The starting design was a 119-residue nanobody that the model could not place with any confidence on its target, the UPF0145 protein MJ1413 from Methanocaldococcus jannaschii. Every structure and every shift in binding described here was computed, and none was measured.

Target: MGGMITTTTPYIEGKKIIKYLGFVHGVASVYVTVKYYEDVKDAYERALRESEDTALIRMVDNAKKLGANAIIGINSNYAMVGEKGDMIMVGIYGTAVVVEEDG

Starting nanobody: QVQLVESGGGMVQPGGSLRLSCAASGFPFGDYSMSWVRRAPGKGPEWVSFISSAGGDTVYADSVKGRFTISRDNAKNTLYLQMNSLKPEDTALYYCARLYRWGFETDHWGQGTQVTVSS

Modelled complex:
């Protein structure tokens, strides 16, 4: 993926932070749909994967709007929601920054 | 074996339109989120657009928002990109990509289809 560095760490080795642009996040939720041939665990893992993908892309898009070229300190939270517990909600967040080469 | 085959590129004048297609095979296409990524001459890859596995969520890079529309037909295992109001800066090799965990690193790329926008 071009242009945006993402990391769970507070720094990126070889780069220095020249601007802190603030908190960014992405949120997504997906219903778990079990196909009649498949294991229920596989359906939950697929829904989780889809939620994570969507949340992460949304967070990156939001960071780009702030002018960031990196997101540091990325973390995530998960919840099962809905009346039947059949929806996975994912929140992914971090700190949008501008970095440049450190020498 | 996973295969992604892009088509629909070509030469077009500024303001023109093109529709890209990506034929997918070798995996359960409807279970995966998909993206379009482009590479301009001398540049690294730039993410363009995203669509969730069921098609309910779409995200666009600011540079294409309002001009490009991503869609999919899971019955035909095909991903699409409708590109309107094309600009010279849209000139690039366009790739269809299957997303793997964590959104940013695509685990498979097609060969690409060239889009050239020039007067």
């Amino acid at each position: 993926m071009g242009g945006m560095i993402t990391t769970t760490t507070p720094y990126i080795e070889g780069k220095k932070i020249i601007k802190y642009l603030g908190f960014v996040h992405g949120v997504a939720s997906v219903y778990v749909t079990v196909k009649y041939y498949e294991d229920v665990k596989d359906a939950y893992e697929r829904a989780l994967r889809e939620s994570e993908d969507t949340a992460l892309i949304r967070m990156v898009d939001n960071a780009k709007k702030l002018g960031a070229n990196a997101i540091i300190g990325i973390n995530s939270n998960y919840a099962m929601v809905g009346e039947k517990g059949d929806m996975i909600m994912v929140g992914i967040y971090g700190t949008a920054v501008v970095v440049e080469e450190d020498g | 074996q996973v295969q992604l085959v892009e088509s629909g590129g070509g030469m077009v004048q500024p303001g023109g339109s093109l529709r890209l297609s990506c034929a997918a095979s070798g995996f359960p296409f409807g279970d995966y989120s998909m993206s379009w990524v482009r590479r301009a001459p001398g540049k690294g890859p730039e993410w363009v657009s995203f669509i969730s596995s069921a098609g309910g969520d779409t995200v666009y890079a600011d540079s294409v928002k309002g001009r490009f529309t991503i869609s999919r037909d899971n019955a035909k295992n095909t991903l699409y990109l409708q590109m309107n109001s094309l600009k010279p800066e849209d000139t690039a090799l366009y790739y269809c990509a299957r997303l793997y965990r964590w959104g940013f690193e695509t685990d498979h790329w097609g060969q690409g289809t060239q889009v050239t926008v020039s007067s």

Residues are numbered sequentially along each chain, not by an antibody scheme. Each mutant was made from the best design so far, the reference, and compared with it.

## Mutant 1: A54K

A54K put a lysine in place of a CDR2 alanine, which had no assignable contacts in the uncertain starting complex. The mutant scored below the reference and was dropped. It too lacked a reliable placement, so the contacts could not explain why the long, positive side chain did worse.

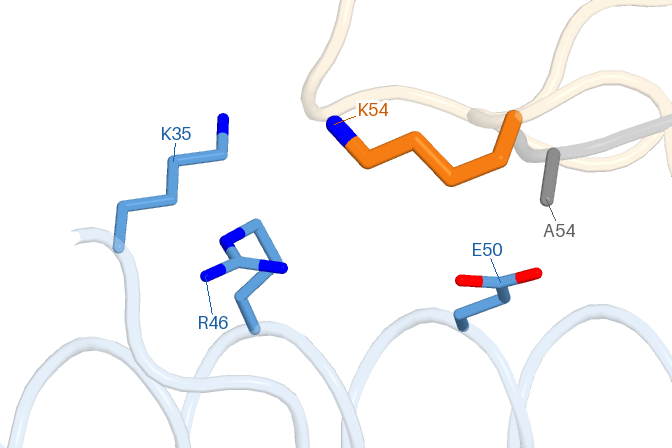
A54K with target K35, R46 and E50, showing the old side chain in gray, the new one in orange and the target's residues in blue. These views use one predicted model apiece and draw its polar contacts as dashes; a bond that most other predictions lack is treated as absent in the text.

## Mutant 2: W102Y

In CDR3, W102Y exchanged a tryptophan with no defined partners for a smaller aromatic residue. Predicted binding was about the same, and the start remained the reference. The tyrosine only grazed target T6 and L56, probably too little contact to matter.

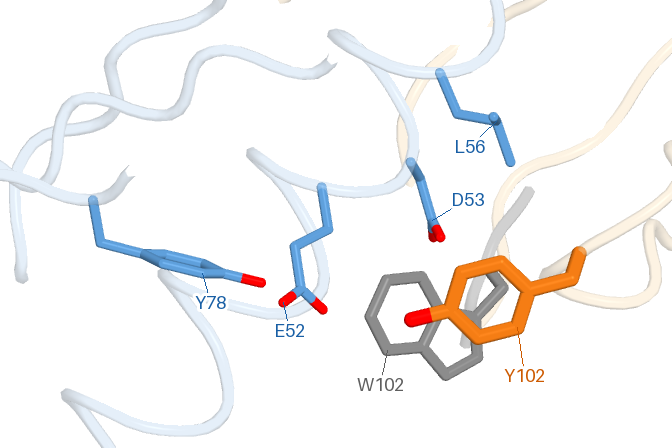
W102Y beside target E52, D53, L56 and Y78.

## Mutant 3: A54S

A54S added a hydroxyl to the CDR2 alanine, which had no settled place on the target. This mutant was predicted to bind far better and became the reference. S54 made two hydrogen bonds to E50 on the target's helix, one through its backbone and one through its side chain. A small donor probably let the loop close around the carboxylate. Alanine lacks the hydroxyl, and lysine, despite its complementary charge, may have been too long.

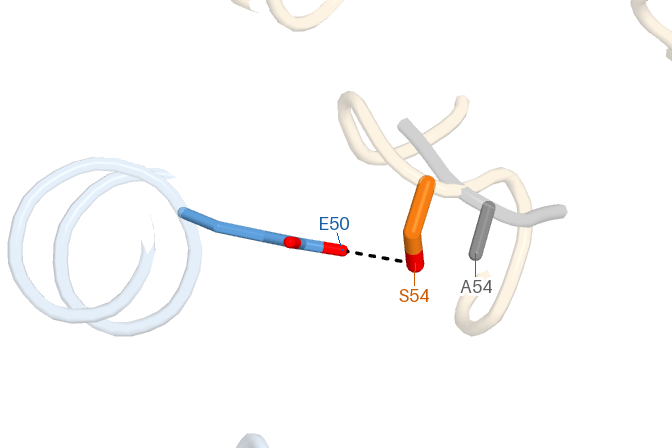
A54S with target E50.

## Mutant 4: G30S

G30S gave a side chain to a CDR1 glycine that made no consistent contact with the target. The mutant came out level in the prediction and was not kept. S30 hydrogen-bonded to K35 in a target loop. In CDR3, R101 gained a salt bridge to target E52 and contact with target D53, while F104 formed a main-chain hydrogen bond with target M1. These additions brought no net benefit, perhaps because exposed polar groups do nearly as well with water.

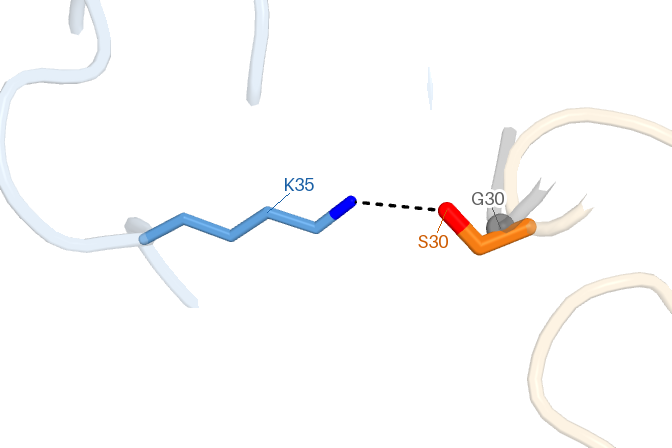
G30S with target K35.

## Mutant 5: W102S

W102S removed the CDR3 indole, which in the reference only brushed target E52. The mutant was far less likely to bind, by the model, and the tryptophan stayed. With serine there, the nanobody lost its defined position. So light a contact hardly explained the loss, but a large aromatic may have supported the loop's shape. That would fit the neutral result with tyrosine, although that was obtained in a poorly placed design.

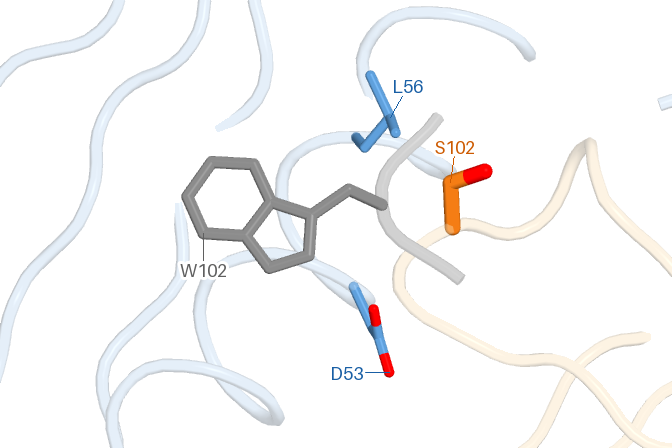
W102S near target D53 and L56, with the old binder superimposed on the new pose.

## Mutant 6: S52G

S52G stripped the side chain from a CDR2 serine that lay against target E50 and hydrogen-bonded to it. The mutant came out far behind in the prediction and was discarded. No dependable binding mode remained. The change probably cost the glutamate one of its donors while also loosening the loop that carried the others.

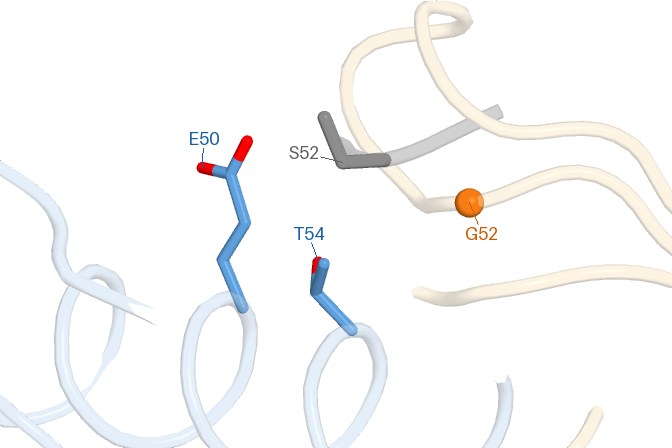
S52G beside target E50 and T54.

## Mutant 7: F50R

The binder's F50, in CDR2, rested across D53, T54 and I57 of the target helix, and F50R replaced it with arginine. This was expected to be a much weaker binder, so the reference stood. The model could no longer dock it convincingly. Arginine might seem a good partner for D53, but the patch probably needed a flat ring, and partly burying a flexible, charged side chain is costly.

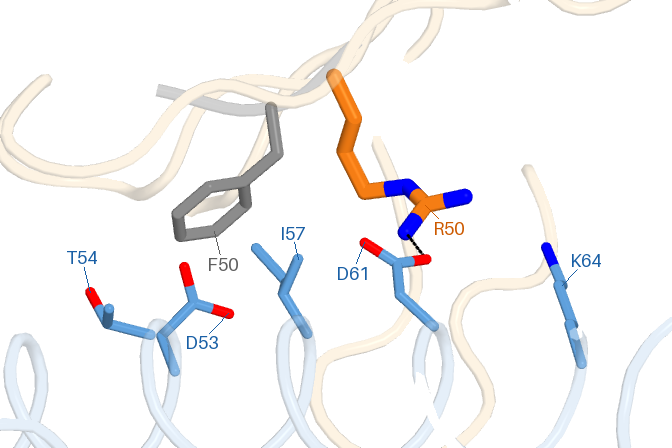
F50R with target D53, T54, I57, D61 and K64.

## Mutant 8: G30E

G30E placed a glutamate at the CDR1 glycine, which had no regular target partner. The mutant scored about even with the reference and was set aside. E30 formed a salt bridge with target K35. Binder D31 and R101 gained salt bridges to target R49 and E52, respectively, and binder D57 hydrogen-bonded to target T54. The cost of desolvating these groups and ordering a long side chain may have offset the new pairs.

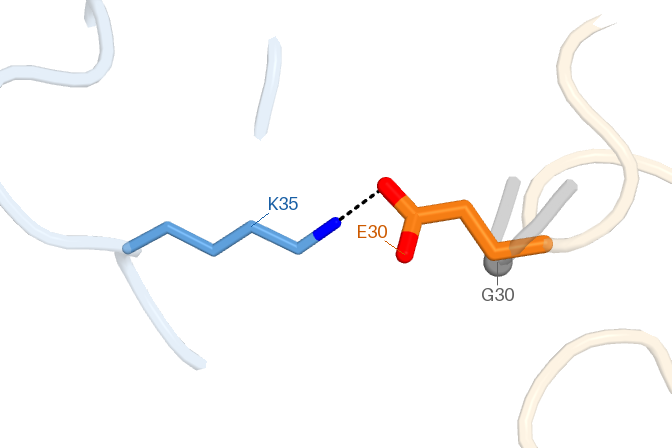
G30E with target K35.

## Mutant 9: G30D

G30D put aspartate, one methylene shorter than glutamate, at the same unengaged glycine. It was predicted to bind better and was carried forward alongside A54S. D30 formed a salt bridge with target K35, and binder W102 now settled against target L56 and I92. Since glutamate had also reached K35, charge alone was not the explanation. The shorter acid may have paired at less cost in flexibility, or in a geometry that let CDR3 reach nonpolar surface.

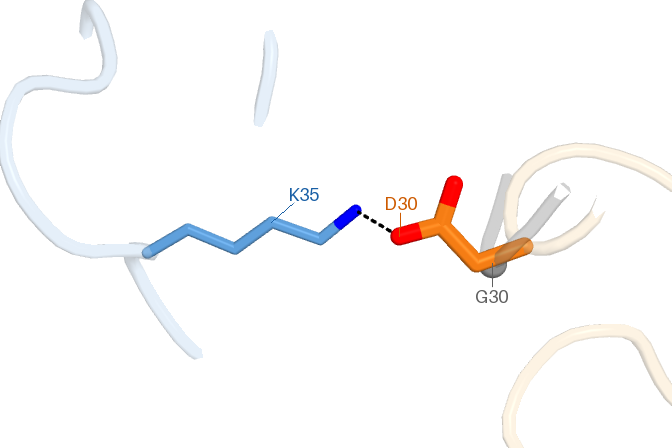
G30D with target K35.

## Mutant 10: T106E

T106E introduced an acid at a CDR3 threonine with no lasting target contact. The prediction was essentially unchanged, and so the reference was retained. E106 just reached target M1. Binder W102 gained a hydrogen bond to target E52 and contact with S76 but came off L56, while binder F104 met target D53. The glutamate found no charged partner, and the other shifts may have cancelled out.

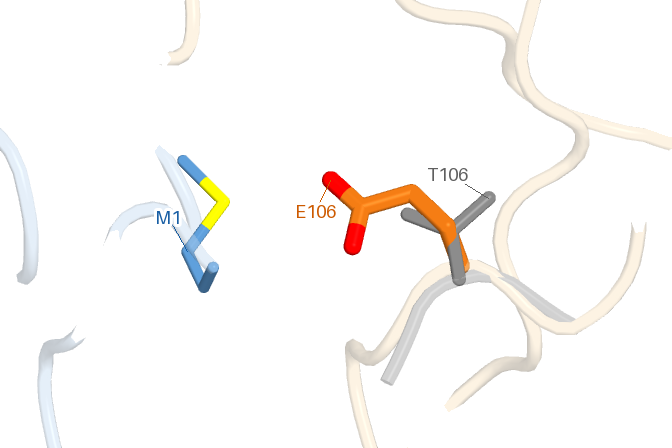
T106E with target M1.

## Mutant 11: T106Y

T106Y replaced the same free threonine with tyrosine. This mutant came out ahead in the prediction and became the reference. Y106 made glancing contact with target M1 and I57, and L99, also in CDR3, came to rest against target D53. A ring plausibly suited those two nonpolar neighbors better than threonine or glutamate did. Its contacts were light, however, so some of the benefit may have come from how the loop was seated.

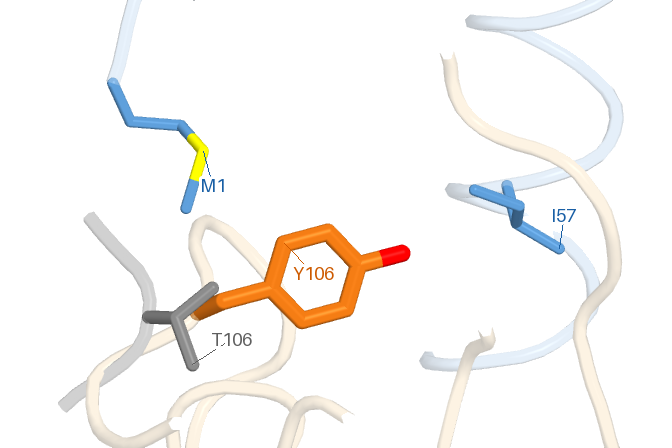
T106Y with target M1 and I57.

## Mutant 12: S53N

S53N swapped a CDR2 serine that hydrogen-bonded to target E50 for asparagine. By the model, the mutant was about as likely to bind as the reference, and serine was kept. N53 leaned on E50 without the hydrogen bond. Framework P45 gained a main-chain hydrogen bond to target M1, framework E46 also met M1, and W102 hydrogen-bonded to target E52, while binder V59 lost contact with target I57. The gains and losses appeared to balance.

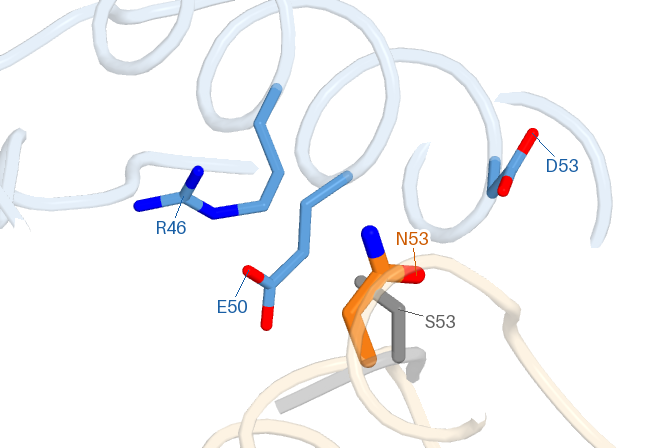
S53N among target R46, E50 and D53.

## Mutant 13: L99G

L99G removed the CDR3 leucine side chain that lay against target D53. The mutant scored on a par with the reference and was not adopted. Glycine made no persistent contact in its place, suggesting that a leucine against a charged aspartate had contributed little.

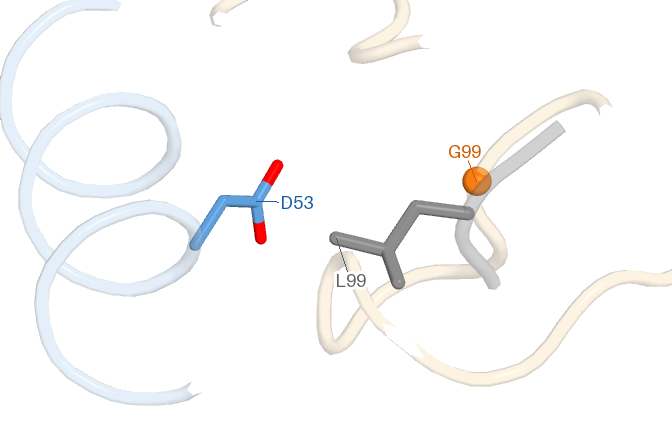
L99G with target D53.

## Mutant 14: F50Y

F50Y added a hydroxyl to the CDR2 ring covering target D53, T54 and I57. It was expected to bind about equally well, and phenylalanine stayed. Y50 kept all three contacts and hydrogen-bonded to both the backbone and side chain of T54. Binder W47, D62 and W102 also gained packing with target M1, K65 and R49, respectively. Taken with the arginine result, this suggested that the ring was what counted, and that the new hydrogen bonds merely repaid the hydroxyl's lost water.

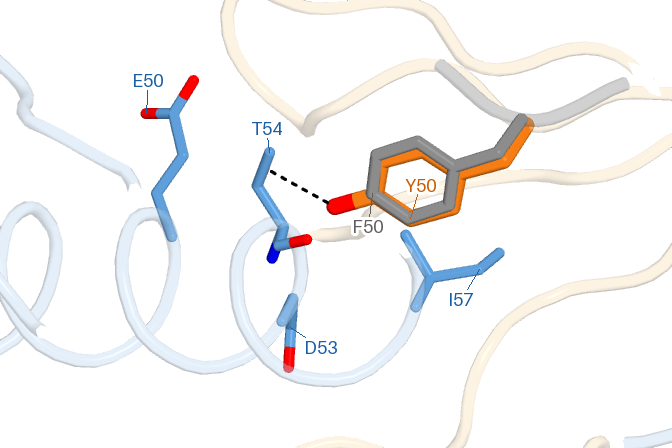
F50Y beside target E50, D53, T54 and I57.

## The final design

The best design was mutant 11, carrying G30D, A54S and T106Y. It was predicted to bind far better than the start, with an interface modelled at moderate confidence.

Final nanobody: QVQLVESGGGMVQPGGSLRLSCAASGFPFDDYSMSWVRRAPGKGPEWVSFISSSGGDTVYADSVKGRFTISRDNAKNTLYLQMNSLKPEDTALYYCARLYRWGFEYDHWGQGTQVTVSS

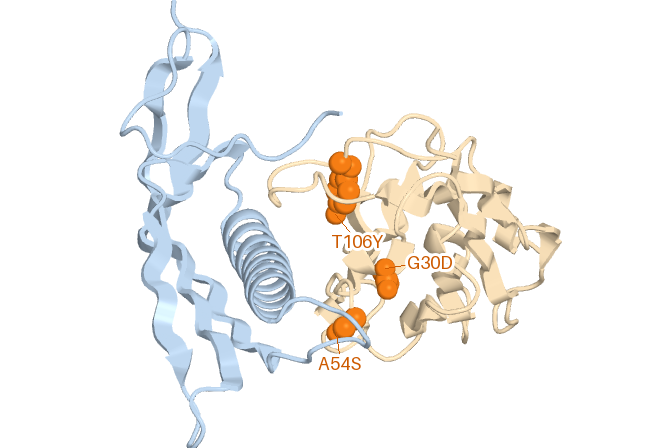
The whole final complex, with the target pale blue, the binder pale orange and the side chains changed by G30D, A54S and T106Y as orange spheres.

The predictions favored a binder that held the target helix through CDR2. Serines at binder positions 52, 53 and 54 surrounded target E50 with hydrogen bonds; 52 and 54 mattered greatly, whereas 53 tolerated asparagine. Binder position 50 did best with an aromatic ring, phenylalanine or tyrosine, over target D53, T54 and I57.

Around that core, the model preferred aspartate at binder position 30, facing target K35, a large aromatic at 102, and tyrosine at 106, near target M1 and I57. The leucine at 99 was dispensable. Binder D31, D57 and D62 paired with target K35, R58 and K65, respectively, although no mutant tested them. The changes to avoid, by these predictions, were long positive side chains at binder positions 50 and 54, glycine at 52 and serine at 102, and extra polar contacts alone were no assurance of better predicted binding.